# Nanobody design against a RelE/ParE family toxin

The target was a bacterial type II toxin-antitoxin system toxin of the RelE/ParE family.

Target sequence: MPVALKFYKSCPEELAKRLNRCFEDLENNPFWGPNIKVLKGEKRRYRYRVGDYRVIYGIDKEKNKVFVALIASRSSVYRSIN

Starting nanobody, numbered sequentially along the chain: QVQLVESGGGLVRTGGSLRLSCAASGSPLSLSNRKWYRQAPGLQREWIATISTRGKNEYASSVEGRFTGSRENEETVYLYLNNLEPEDTAVYYCEVSLRVLYLGYWGQGTQVTVSS

In silico complex, binder last:
């Protein structure tokens, strides 16, 4: 089971509802938004802010698809990226 | 585990109407957008409607103006099929998905048959 999916299935219902809104936003427009920032790196990666959590995602241009790589607390994401 | 159950299909004459229902349970996914698809014999499954949680519903051009979706509650949505034509004959499926996580759930479908 992918780590992001595992997080989603085990998180509290209130957070899951907020994440649902995030995922719907990403399906509609993954490129821009008030909660979206572009991350530096070899592979084009983005983050979407959901309260104290960050959703790290990428865009597969060949398949024109968005994929979520990681959902974690702000501090955990900072350590993983840096 | 998400369980999806479509119902409300049947045999109806050209020009008739049906109300399809889709009940979803067992996950916060039931609170996401709900999509309707149909599949006629020998054809690929086609998207026909998205029942939105935050905005206007969307419809395929083939059904716009004739089909109307609504949400009763977190678990249950409806699709009202009006002015049905024989080419609307198909199995109608309800889907809930989070495509960015590669999650998708479908029901078994409900048959709609439109006679001339």
């Amino acid at each position: 089971m992918p780590v992001a999916l595992k997080f989603y299935k085990s998180c509290p219902e209130e957070l899951a509802k907020r994440l649902n809104r995030c995922f719907e936003d990403l399906e509609n427009n993954p490129f821009w938004g008030p909660n979206i920032k572009v991350l530096k790196g070899e592979k084009r990666r983005y983050r979407y802010r959901v309260g104290d959590y960050r959703v790290i995602y990428g865009i597969d241009k060949e398949k024109n698809k968005v994929f979520v790589a990681l959902i974690a607390s702000r501090s955990s994401v900072y350590r993983s990226i840096n | 585990q998400v369980q999806l159950v479509e119902s409300g299909g049947g045999l109806v004459r050209t020009g008739g109407s049906l109300r399809l229902s889709c009940a979803a349970s067992g996950s916060p996914l039931s609170l996401s957008n709900r999509k309707w698809y149909r599949q006629a014999p020998g054809l690929q499954r086609e998207w026909i409607a998205t029942i939105s949680t935050r905005g206007k519903n969307e419809y395929a051009s083939s059904v716009e103006g004739r089909f109307t979706g609504s949400r009763e509650n977190e678990e249950t949505v409806y699709l009202y099929l009006n002015n049905l034509e024989p080419e609307d004959t198909a199995v109608y499926y309800c889907e809930v998905s989070l495509r960015v996580l590669y999650l998708g759930y479908w029901g078994q479908g409900t048959q709609v048959t439109v006679s001339s």

All structures and changes in binding described here were computed, and none was checked by experiment.

## CDR1 and CDR3 around the target's Tyr8

The first design combined P28Y+N33P+L98I. In the binder's CDR1, Pro28 had rested on the target's Ala16 and made a backbone hydrogen bond to Asn20, while Asn33 had packed and hydrogen-bonded against Glu24. In CDR3, Leu98 had lain against the target's Tyr8 and Phe23.

This binder was predicted to outbind the starting nanobody and became the reference, the design to beat. Tyr28 added contacts with the target's Tyr8 and Glu13, Pro33 kept the packing on Glu24, and Ile98 kept its predecessor's partners. The binder's Leu103 also reached Tyr8, and its Thr53 gained a backbone hydrogen bond to Glu24. Broader packing may have helped, but this design could not separate the swaps.

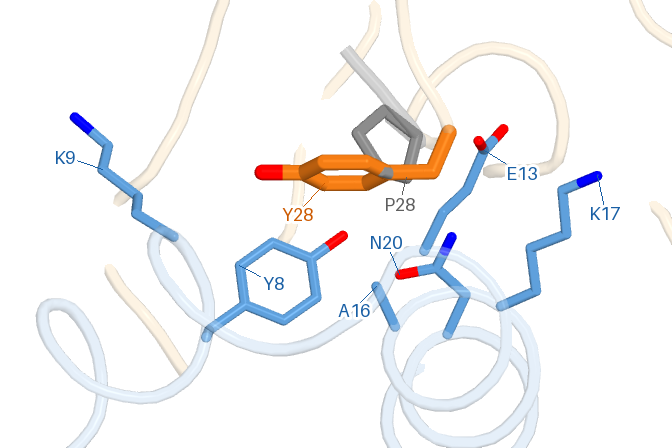
P28Y is shown near the target's Tyr8, Glu13, Ala16 and Asn20, with the old side chain gray, the new one orange and target residues blue. Dashes in these pictures mark polar contacts in a single prediction; the text goes by what most predictions agree on, which may be fewer bonds.

Next, I98P replaced the isoleucine lying against the target's Tyr8 and Phe23. Put simply, the swap was predicted to make the binder stick far less tightly. No reliable bound arrangement emerged. Proline restricts the backbone and lacks an amide hydrogen, so it may have distorted CDR3.

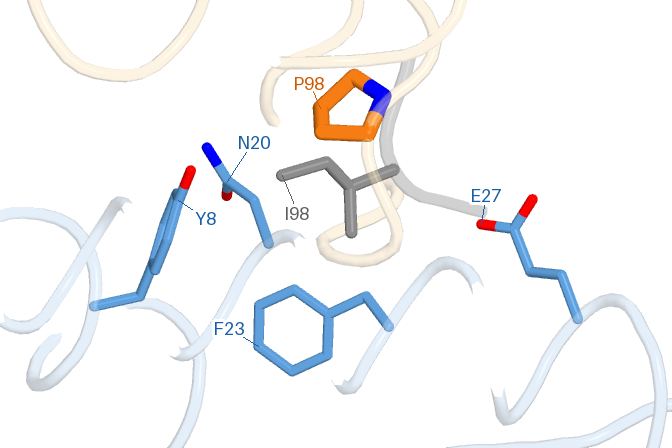
I98P is laid onto the earlier design's pose beside the target's Tyr8 and Phe23.

Y28I exchanged the ring touching the target's Tyr8, Glu13 and Ala16 for a branched aliphatic side chain. Under this swap, the modelled interface became neither stronger nor weaker, and Tyr28 stayed. Ile28 had the same partners and kept the backbone bond to Asn20, suggesting that an aromatic ring was not essential here.

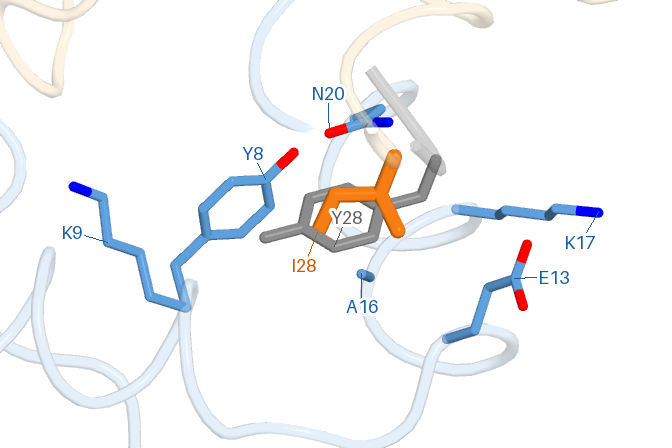
Y28I is shown with the target's Tyr8, Glu13, Ala16 and Asn20.

S32P altered a CDR1 serine that only grazed the target's Asn20. The binder was predicted to roughly match the reference, which was kept. Pro32 brushed Tyr8 and Asn20, while the binder's Tyr28 and Leu29 lost their packing on Tyr8, and Tyr28 lost its bond to Asn20. These losses carried no evident cost, so the contacts alone did not explain the result.

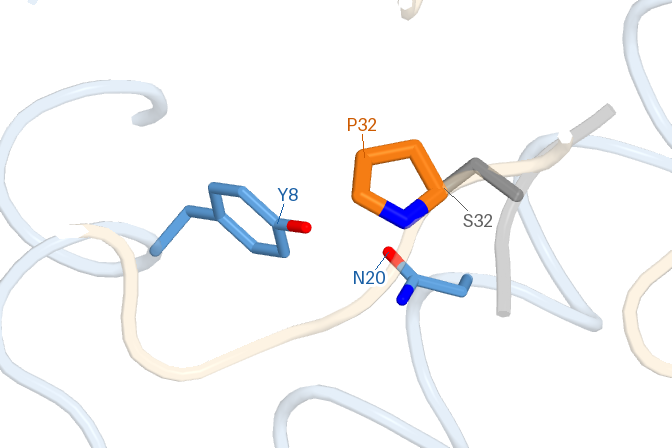
S32P is shown beside the target's Tyr8 and Asn20.

In L31V+S32T+S52L, the outgoing Leu31 had leaned on the target's Lys17, Ser32 had skimmed Asn20, and Ser52 in CDR2 had just reached Glu24. In short, the binder was expected to stick about as before, and the swaps were dropped. Val31 still met Lys17, Thr32 settled against Asn20, and Leu52 remained marginal. The interface seemed to tolerate this combination, though opposing effects could have cancelled.

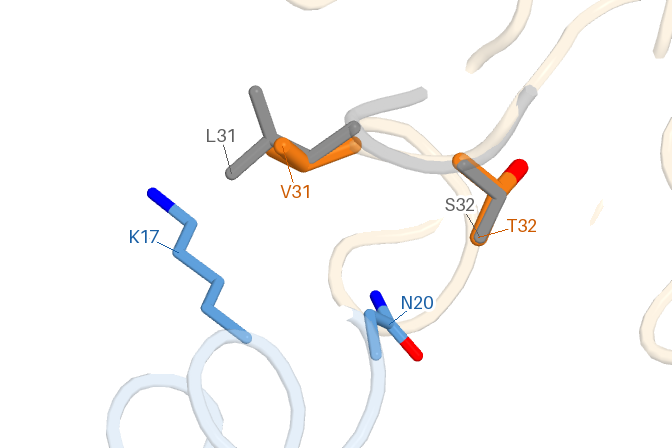
L31V+S32T is shown with the target's Lys17 and Asn20.

## The CDR3 hydrophobic patch

I98L restored the original leucine where isoleucine contacted the target's Tyr8 and Phe23. With this swap, the predicted interface became weaker. Leu98 touched the same residues, although the binder's Leu103 lost contact with Tyr8. Isoleucine branches closer to the backbone, which may have suited the site or the loop's shape better. The reversal suggested that L98I had contributed to the first design's gain.

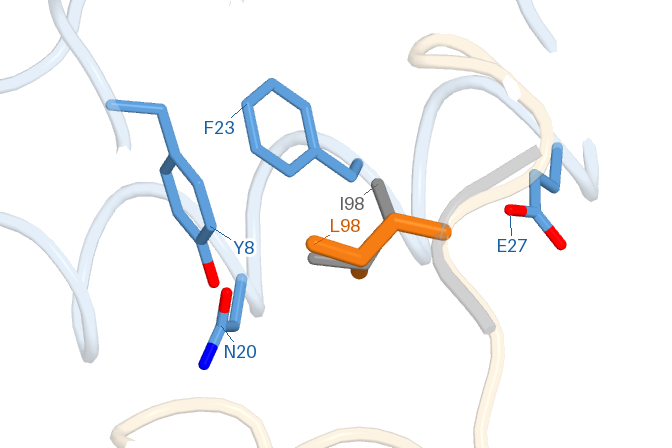
I98L is shown against the target's Tyr8 and Phe23.

L103N put a polar amide in place of the leucine covering the target's Leu5 and Tyr8. This binder was predicted to underperform the reference. Asn103 reached only Leu5, and farther away the target's Glu24 lost its packing with Pro33 and its backbone bond with Thr53. Asparagine was probably a poor partner for this greasy surface, and Leu103 stayed.

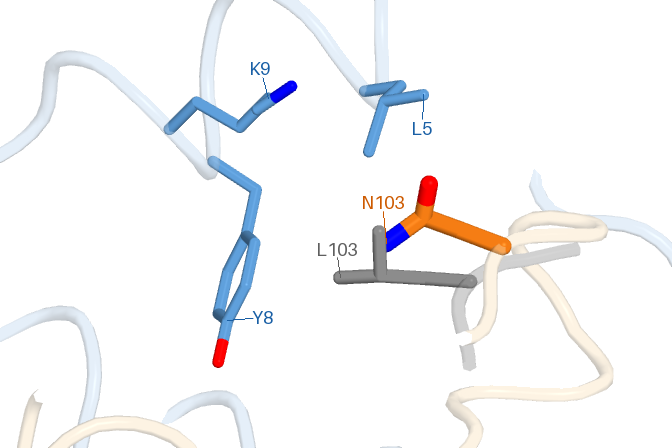
L103N is shown near the target's Leu5, Tyr8 and Lys9.

## The loops along the target's helices

S32A removed the hydroxyl from the serine at the edge of the target's Asn20. Put simply, it was predicted to make the binder stick more tightly, and this design became the reference.

Ala32 itself still made little contact, but its surroundings changed. The binder's Ser52 gained a hydrogen bond to Glu24, and Tyr28 gained packing on Lys9, its backbone now bonding to Tyr8 instead of Asn20. Less favorably, Leu103 left Tyr8, and the framework's Glu74 approached the target's like-charged Glu13. The benefit was probably indirect, coming from how the loops settled.

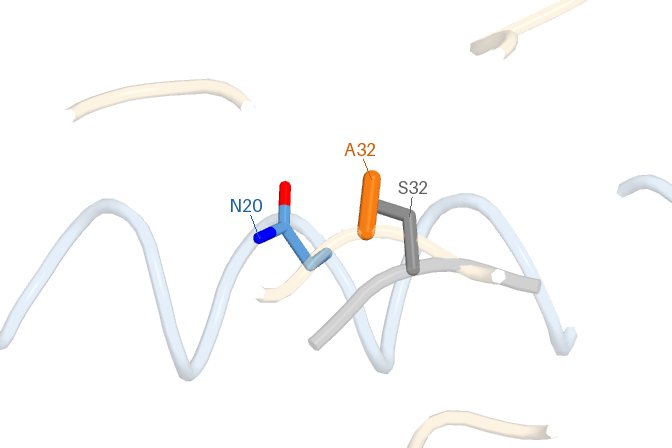
S32A is shown next to the target's Asn20.

Y28W+L101P+L103D changed both CDR1 and CDR3. Tyr28 had sat against the target's Tyr8 and Lys9, Leu101 among Ala4, Tyr8, Phe23 and Val68, and Leu103 on Leu5. Under these swaps, the interface was predicted to become far weaker, and the complex could not be modelled with confidence. Proline in a well-packed loop and a charge against Leu5 were both plausible causes, but neither was separated from the other or from the larger Trp28.

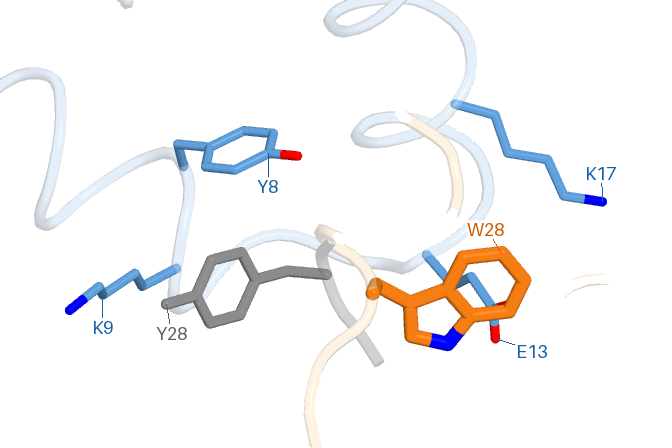
Y28W is overlaid on the earlier design's pose near the target's Tyr8 and Lys9.

L31I+T53N+Y102W involved every CDR. Leu31 had contacted the target's Lys17, Thr53 had packed on Asn20 and Glu24 and hydrogen-bonded to the latter, and Tyr102 had rested on Phe67. The binder fell far short of the reference in predicted binding. Ile31 added contact with Asn20, but Asn53 kept only the backbone bond to Glu24, and Trp102 left Phe67 to graze Lys65. Losing the aromatic pairing may have hurt, though no swap was tested alone.

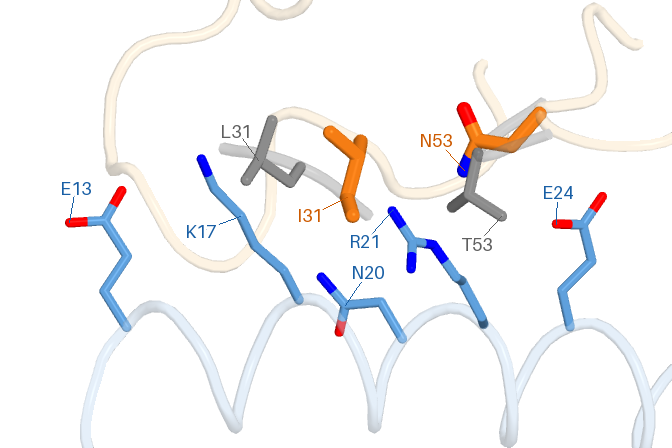
T53N+L31I is shown with the target's Lys17, Asn20 and Glu24.

## CDR2 and the charged helix face

R54E reversed the charge of an arginine that formed a salt bridge with the target's Asp25 while lying against the like-charged Arg21. The swap was expected to make the binder stick less tightly, so Arg54 stayed. Glu54 formed a salt bridge with Arg21 but gave up the one with Asp25. With the target's Glu24 also nearby, the patch probably favored a positive partner overall.

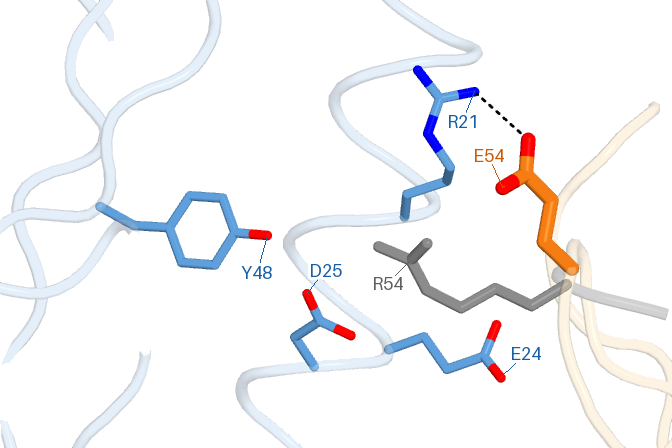
R54E is shown among the target's Arg21, Glu24 and Asp25.

S52H+T53Q+L103I replaced the serine and threonine that hydrogen-bonded to the target's Glu24, along with the leucine on Leu5. Under this combination, the computed interface became weaker. His52 hardly reached Glu24, Gln53 retained only the backbone bond, and Ile103 still met Leu5. The larger CDR2 side chains may have fitted poorly against the helix, although a cost from Ile103 could not be excluded.

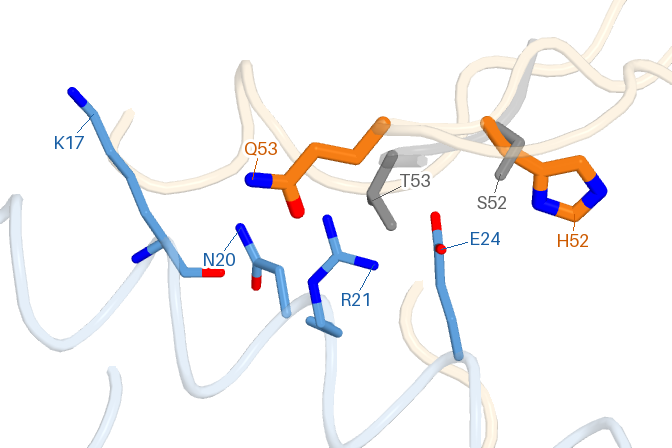
T53Q+S52H is shown near the target's Asn20, Arg21 and Glu24.

## CDR1 beside the target's Lys17 and Asn20

L31G removed the side chain that lay on the target's Lys17. This binder was predicted to outbind the reference and took its place. Gly31 made only a glancing contact with Asn20, while the binder's Thr53 gained packing on Arg21. The leucine contact was evidently dispensable, and glycine's small size or backbone freedom may have let the neighboring CDR2 sit more snugly.

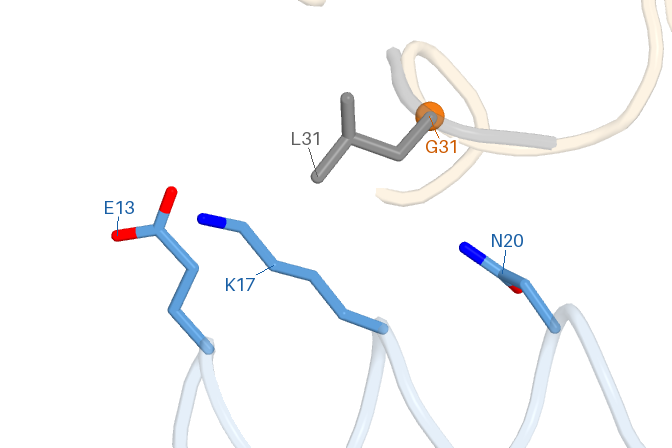
L31G is shown with the target's Glu13, Lys17 and Asn20.

A32W introduced a large indole where alanine had scarcely met the target's Asn20. Put simply, the binder was predicted to stick far less tightly. Trp32 packed on Asn20, Phe23 and Glu24, and the binder's Arg54 gained a salt bridge with Glu24. However, Thr53 lost its packing on Arg21 and Glu24 and its backbone bond to Glu24. The ring probably wedged CDR2 out of place, costing more than the added contacts supplied.

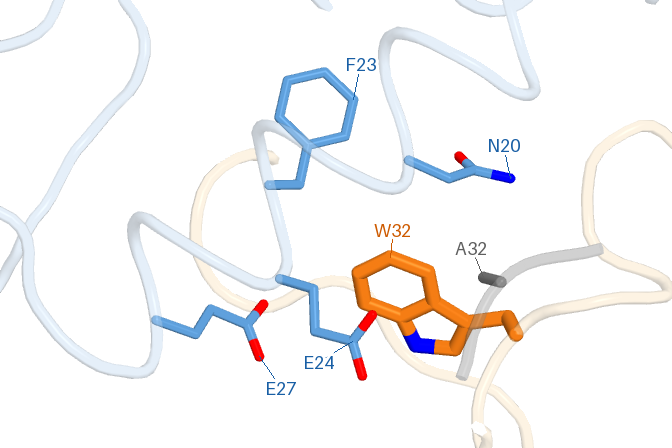
A32W is shown against the target's Asn20, Phe23 and Glu24.

## The loops near the target's Phe23 and Glu24

I98F placed an aromatic ring where isoleucine met the target's Tyr8 and Phe23. With it, the modelled interface became weaker. Phe98 kept Phe23 but traded Tyr8 for Asn20. The binder's Val100 gained packing and a backbone bond with Glu27, while Thr53 lost Arg21. The ring appeared to fit this site less well than the compact isoleucine.

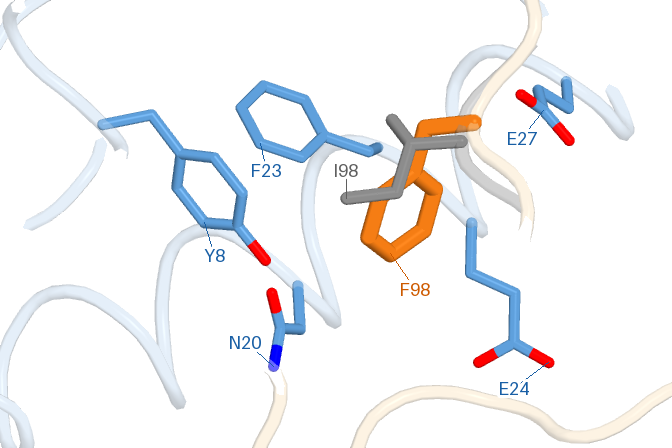
I98F is shown with the target's Tyr8, Asn20, Phe23 and Glu27.

T53G stripped away a side chain that packed on the target's Asn20, Arg21 and Glu24 and hydrogen-bonded to Glu24. The binder was predicted to match the reference, and Thr53 was retained. Gly53 kept only the backbone bond to Glu24. The threonine's side-chain contacts therefore seemed dispensable, so their loss in earlier designs was unlikely to be the whole explanation there.

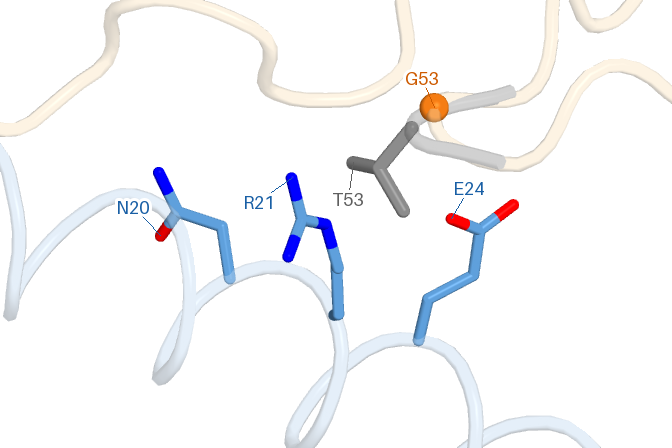
T53G is shown beside the target's Asn20, Arg21 and Glu24.

I98L was then tried with Gly31 and Ala32 in place, again replacing the isoleucine on the target's Tyr8 and Phe23. Once more, the binder was expected to stick less tightly. Leu98 kept the same partners, so the contacts did not explain the loss. The repeated result pointed to side-chain shape or backbone preference, rather than the Leu103 contact lost earlier.

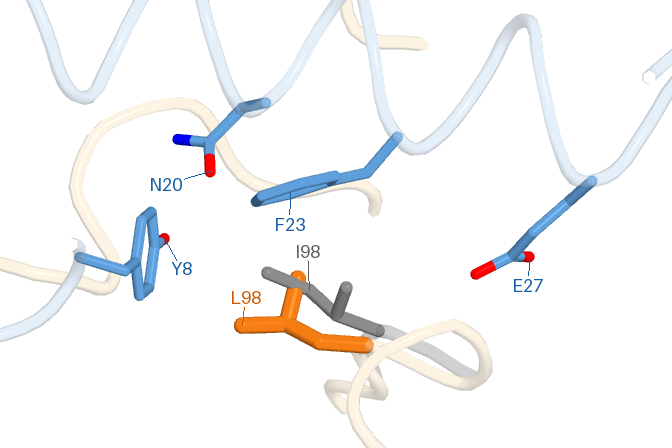
I98L is shown near the target's Tyr8, Asn20 and Phe23.

## What the target wants from a binder

The best design carried P28Y+L31G+S32A+N33P+L98I. It was predicted to bind far better than the starting nanobody, with moderate confidence in the modelled interface.

Final sequence: QVQLVESGGGLVRTGGSLRLSCAASGSYLSGAPRKWYRQAPGLQREWIATISTRGKNEYASSVEGRFTGSRENEETVYLYLNNLEPEDTAVYYCEVSIRVLYLGYWGQGTQVTVSS

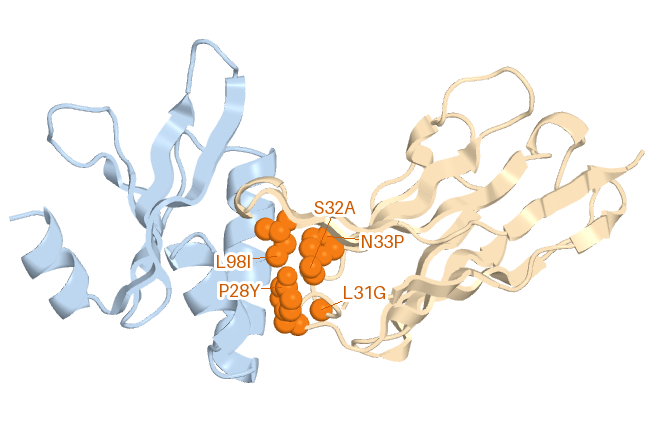
The whole final complex is shown with the target pale blue, the binder pale orange and side chains that differ from the start as orange spheres.

The predictions favored a hydrophobic CDR3 over the target's Leu5, Tyr8, Phe23 and Val66 to Val68. Isoleucine at binder position 98 beat leucine, phenylalanine and proline, and leucine at 103 beat asparagine. Val100, Leu101 and Tyr102 completed the patch, with backbone bonds from Arg99 to the target's Glu27 and from Val100 to Val68, though none of these binder residues was changed alone.

In CDR1, the predictions favored glycine at 31 and alanine at 32, and accepted tyrosine or isoleucine at 28. Pro33 lay on the target's Glu24, but its own contribution remained unknown. In CDR2, they favored small residues facing Glu24, with serine at 52 and threonine or glycine at 53, and a positive Arg54 paired with the target's Asp25.

The changes to avoid, by these predictions, were proline or an aromatic ring at 98, a polar side chain at 103, tryptophan's bulk at 32 and a negative charge at 54. Side chains that let the loops settle together mattered more than those that simply touched more of the target.